# A minibinder at the arginine loop of a DUF2760 domain

An arginine in a loop of the target, a DUF2760 domain-containing protein from Planctomycetaceae, stood out at this site because the backbone of a 69-residue minibinder hydrogen-bonded to it. The structures and binding effects described here were all computed, and none was measured.

Target sequence: MIHLGTAFRAFFGTLFNDQKAALVEEALGGKNVAASLPAPTARETSVPQATPPARSPVVEPSQNPAVTFLSMLQREARFVDFLQEDLGGFDDAQIGAVARDIHRDCRTVVKRVFALERVESREEGSRVTIDATQARLWKVTGKVEGGPPFTGAIVHSGWRATRCELPQYAGSVETALLIAPAELEV

Starting binder: VVRRRGESAEEYVRRRMRELRRRIFSFRDVIEMTGEAEKLIKRAKENGLSDAEVEREFEEIVRRYRARR

That arginine was R78 (residues numbered above 69 here are the target's, the rest the binder's). Beside it lay a hydrophobic patch of F82, F90, V98 and I102, edged by the acidic D81, E85, D101 and D105. The binder's first helix faced D101 and D105, its connecting loop met R78, and its second helix lay across the patch.

## The second helix and the hydrophobic patch

Round 1 tried F27Y+R28T+V30D. F27 had rested against R78, D81, F82, E85 and I102, R28 had touched F90 and paired with E85, and V30 had grazed R78 and V98. With these substitutions, the binder was expected to bind far less tightly than the starting design. It could not be placed reliably, perhaps because polar groups now faced hydrophobic surface and the salt bridge was no longer possible.

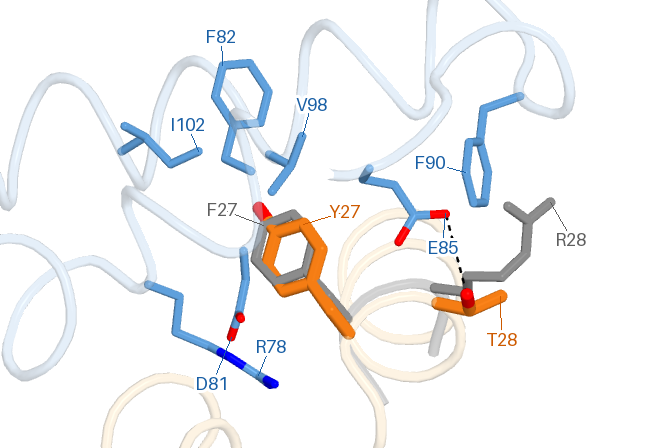
F27Y+R28T near target R78, F82, E85 and F90, with old side chains gray, new ones orange and target residues blue. In every panel, a dashed line is a polar contact in that particular model; the description keeps to bonds found in a majority of the models.

Round 2, R22V+F27L+R66D, changed F27 again, along with R22, which had brushed R75 and E76, and R66, which had no lasting contact. According to the prediction, this variant bound far worse than the starting design. Its position was uncertain, leaving no contacts to explain the loss.

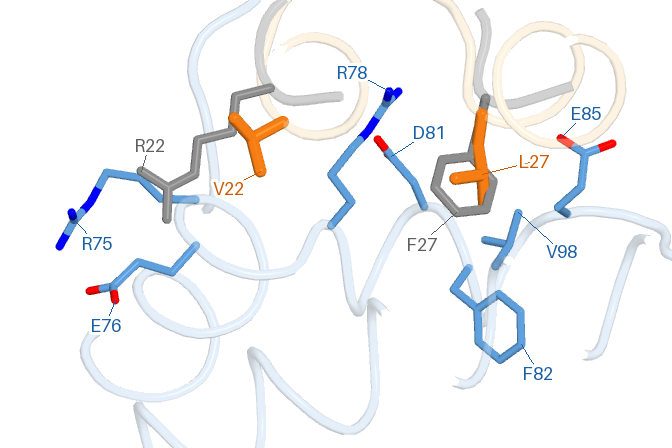
F27L+R22V beside target R75, E76, R78 and F82.

In round 3, R22S+I31Q+E38Q replaced the peripheral R22, the I31 that sat against F90, Q94 and V98, and the E38 that leaned on A97. The variant was expected to fall far short of the starting design. No dependable complex emerged; glutamine plausibly suited the greasy surroundings of position 31 poorly.

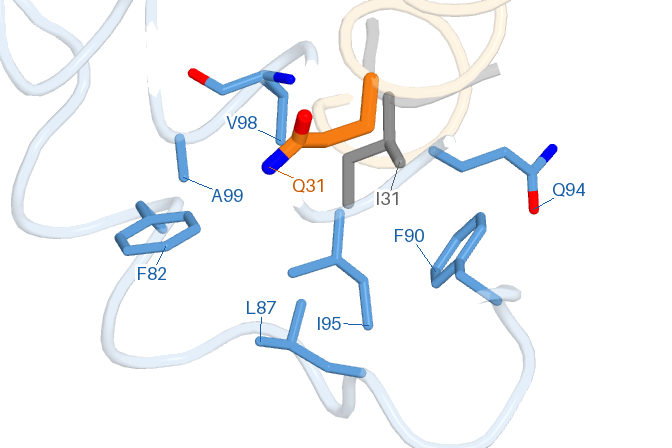
I31Q, with the variant laid onto the earlier pose, among target L87, F90, Q94 and V98.

Round 4, R23L+F27Q, altered R23, which had no stable partner, and the F27 ring beside F82. Relative to the starting design, it probably bound worse, going by the model. The binding geometry was unresolved, though an amide would be a poor stand-in for a nonpolar ring.

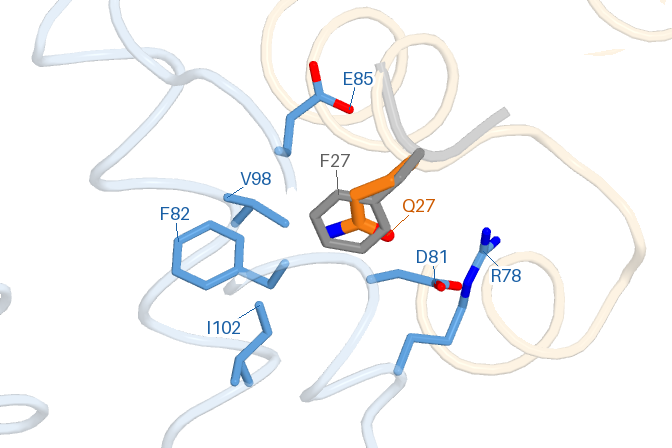
F27Q against target R78, D81, F82 and I102.

Round 5 was R18K+I31T+R69V. R18 had skimmed D105, I31 had covered F90 and V98, and R69 had paired with E185. The predicted effect on binding was a large reduction, so the starting design remained the best design so far. Again there was no trustworthy placement, consistent with position 31 needing a hydrophobe, although removing the charge of R69 may have contributed.

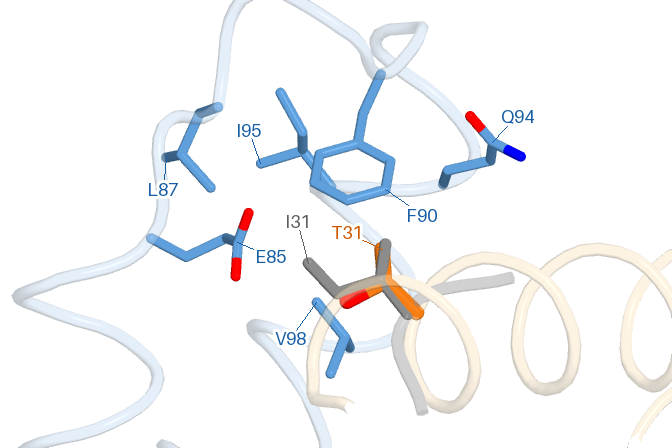
I31T facing target F90, Q94 and V98.

## The aspartate edge and the neighbouring patch

Round 6 introduced R21Y+R22K+V30A. R21 had formed salt bridges with D101 and D105, while R22 and V30 had made only glancing contacts. With this set, the binder was expected to bind more tightly, and it became the best design so far.

Y21 kept the backbone hydrogen bond to R78, nestled against A77, R78, D101 and I102, and hydrogen-bonded to D105 and the backbone of A77. K22 took up a salt bridge with D105, and A30 only grazed R78. Tyrosine probably supplied both packing and an anchored hydroxyl while lysine met the negative charge, but their shares could not be separated.

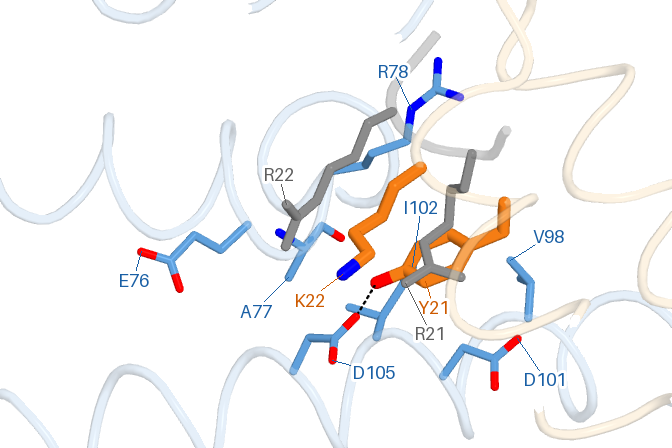
R21Y+R22K among target A77, R78, D101 and D105.

Round 7 added M17K+F27M+E32L. M17 had scarcely reached D101, F27 had spanned the patch from R78 to I102, and E32 had skirted F90 and Q94. The prediction had this variant binding better than the best design so far, and all three substitutions were carried forward.

K17 formed a salt bridge with D101 and a hydrogen bond to the backbone of A97, and L32 settled on F90. M27 kept the ring's partners except I102. Elsewhere, R66 paired with E185 and R68 with E183, while R28 stopped packing against E85. The gain may have come from matching charge to charge and hydrophobe to ring, with methionine either helping or merely tolerated.

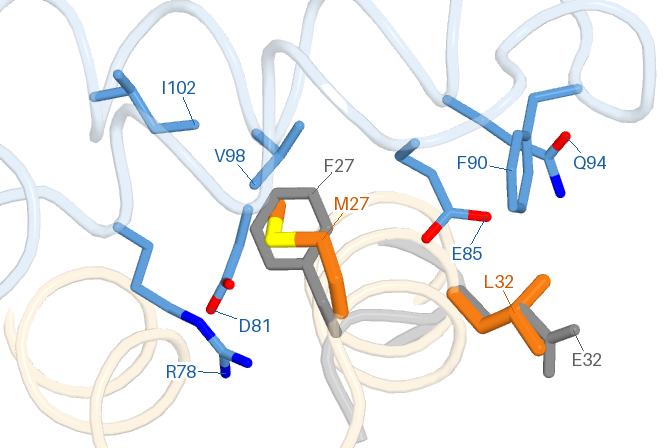
F27M+E32L near target R78, F90, Q94 and V98.

Round 8 tested S26Y+M27L+T34Y. S26 had brushed R78, M27 had reached V98, and T34 had lain on A97 and V98, hydrogen-bonding to the latter's backbone. The variant was expected to fall short of the best design so far. Y26 still only brushed R78, and L27 lost V98. Y34 hydrogen-bonded to D101, but K17 lost its salt bridge there and Y21 its bond to A77, suggesting that the bulky ring disturbed its neighbours.

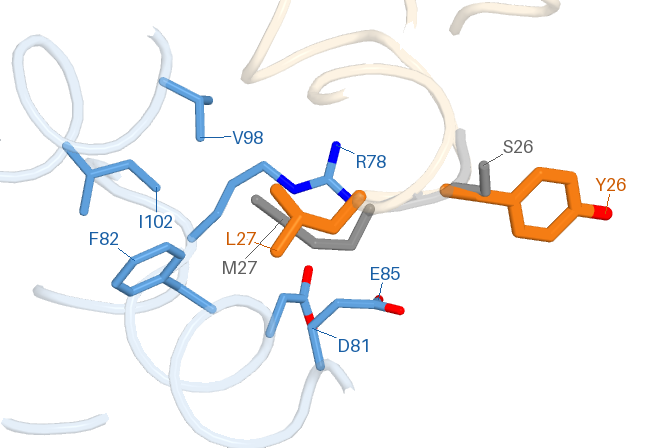
M27L+S26Y beside target R78, F82 and V98.

Round 9, Y21M+T34A, replaced the tyrosine linking A77 to D105 and the threonine on A97 and V98. Relative to the best design so far, it was predicted to bind worse. M21 touched V98 and I102 and kept the backbone bond to R78, but lacked the hydroxyl's bonds, a likely cost. A34 retained the threonine's packing without its hydrogen bond.

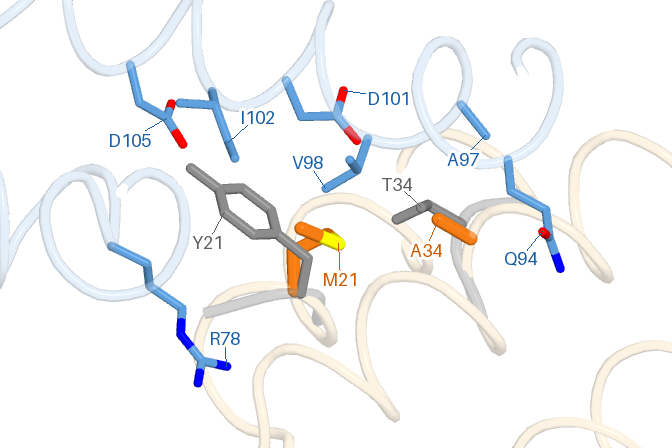
Y21M+T34A near target R78, A97, V98 and D105.

Round 10 combined R28K+T34A, changing the arginine that lay against F90 and the same threonine. The computed effect on binding was an improvement, making this the best design so far. K28 still met F90, and A34 still met A97 and V98, so the contacts did not explain the gain. The threonine's hydrogen bond was apparently dispensable, which pointed to Y21M as the likelier liability in round 9.

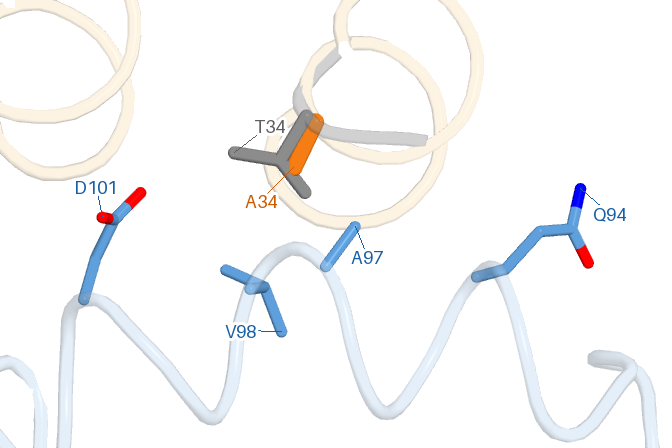
T34A against target A97 and V98.

## Around R78 and along the rim

Round 11 tried Y21I+I24S+M27F. Y21 had bridged A77 and D105, the backbone of I24 had bonded to R78, and M27 had sat beside F82. With these substitutions, the binder was expected to bind less tightly than the best design so far. F27 regained I102, but I21 lost A77, I102 and D105, S24 held no steady contact, and R66 parted from E185. A looser grip around R78 probably outweighed anything the ring restored.

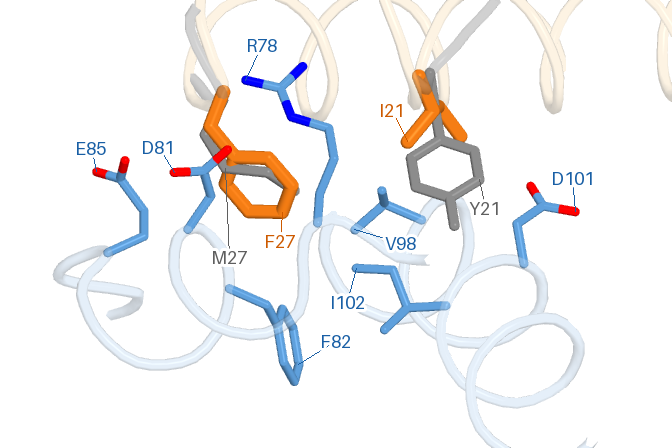
M27F+Y21I among target R78, F82, D101 and I102.

In round 12, K22H+K28I+E38A changed the lysines that met D105 and F90, respectively, and the glutamate on A97. According to the prediction, the variant bound far worse than the best design so far. No reliable arrangement was found. A mostly neutral histidine may have failed to pair with D105, but any of the three could have been responsible.

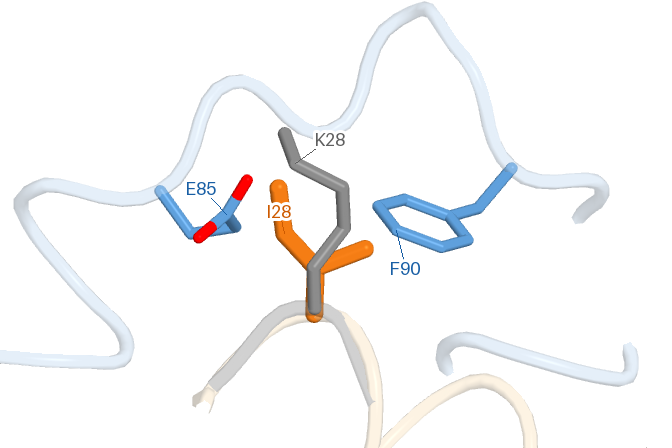
K28I, with the variant laid onto the earlier pose, beside target E85 and F90.

Round 13, K17R+A34S, altered the lysine linking D101 to the A97 backbone and the alanine on A97 and V98. The variant was expected to trail the best design so far in binding. R17 kept the salt bridge and touched A97 but lost the hydrogen bond, while S34 packed as alanine had. That lost bond, or a hydroxyl left against nonpolar side chains, might account for the decline.

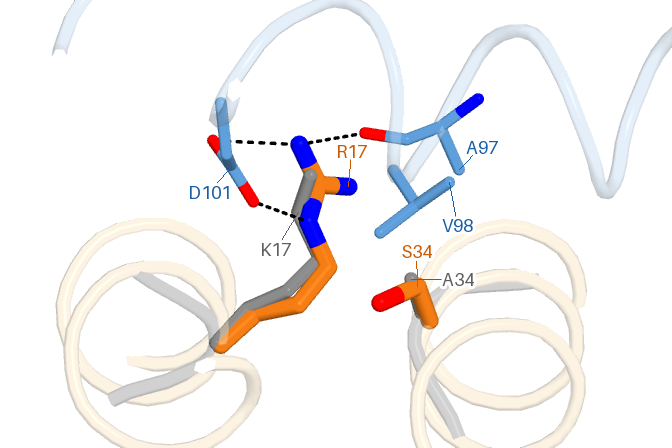
K17R+A34S near target A97, V98 and D101.

Round 14, Y21L+I24S+A34S, returned to Y21 and I24 at R78 and to A34 on A97 and V98. Relative to the best design so far, its modelled binding was far worse. L21 kept the backbone bond to R78 but lost A77, I102 and D105, and S24 let go of R78. S34 kept its packing, while M27 left V98 and R66 left E185. The resemblance to round 11 suggested that an aliphatic side chain could not do the tyrosine's job, though both variants also carried I24S.

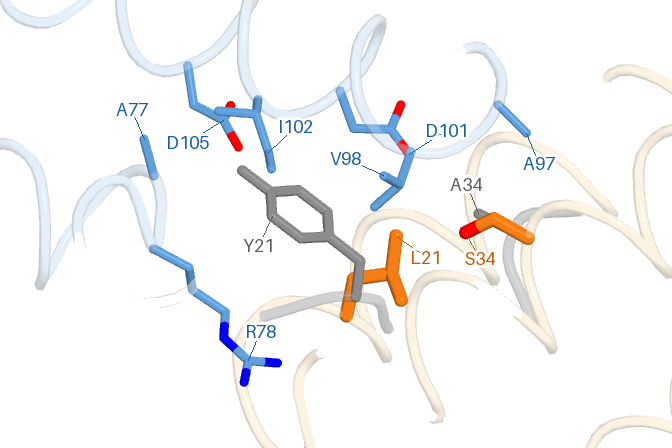
Y21L+A34S among target A77, R78, A97 and D105.

Round 15 made K22N+K28A+E38P, at the positions contacting D105, F90 and A97. Judged against the best design so far, the predicted effect was a large reduction in binding. The binder shifted: N22 only grazed D105 and the target's F16, A28 traded F90 for a backbone bond to E85, and Y21 lost its hydrogen bond to D105. P38 still touched A97, but proline may have strained the helix, compounding the missing salt bridge.

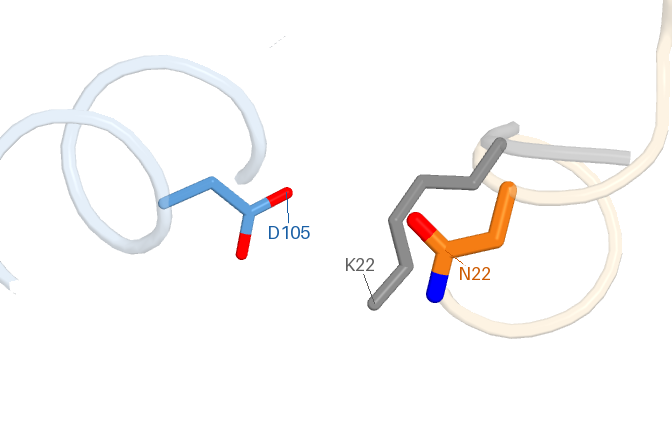
K22N beside target D105, with the old binder laid onto the new pose.

Round 16 tested S26D+M27W+R68Y. S26 had skimmed R78, M27 had lain against F82 and V98, and R68 had paired with E183 close to the like-charged R78. With these changes, the binder was expected to bind less tightly than the best design so far. W27 reached I102 and hydrogen-bonded to the backbone of D81, D26 remained marginal, and Y68 hydrogen-bonded to E183. However, I31 lost V98, so crowding by the indole, or the forfeited salt bridge, may have outweighed the additions.

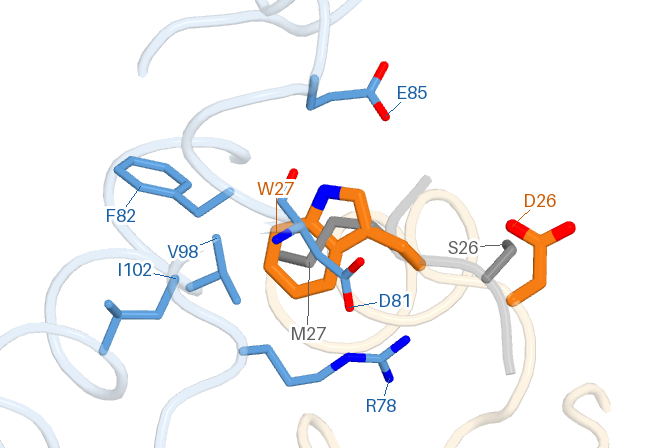
M27W+S26D against target R78, D81, F82 and I102.

## The interface as a whole

The best design overall came from round 10. It carried M17K+R21Y+R22K+F27M+R28K+V30A+E32L+T34A and was predicted to bind far better than the start, with a confidently modelled interface.

Final binder: VVRRRGESAEEYVRRRKRELYKRIFSMKDAILMAGEAEKLIKRAKENGLSDAEVEREFEEIVRRYRARR

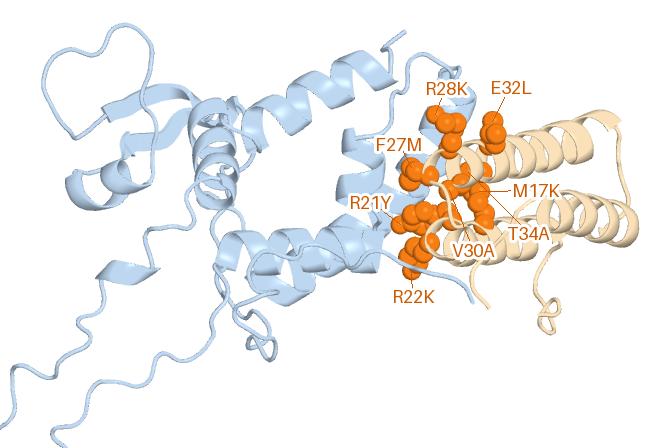
The final complex, with the target pale blue, the binder pale orange and side chains that differ from the start as orange spheres.

Because substitutions always came in groups, the preferences at single positions remained inferences. On the binder's first helix, the predictions favored tyrosine at 21, linking A77 and D105, with lysines at 17 and 22 meeting D101 and D105. The backbone at 21, 24 and 25 held R78. On the second helix they favored methionine at 27, isoleucine at 31 and leucine at 32 over the hydrophobic patch, lysine at 28 against F90, and a small alanine at 34. Arginines at 66 and 68 met the target's E185 and E183.

The predictions went against variants with aliphatic replacements at 21, serine at 24, polar side chains at 31, or serine or tyrosine at 34. They also disfavored those with leucine, glutamine, tyrosine or tryptophan at 27, and those that stripped the charges from 22, 28 and 38 together.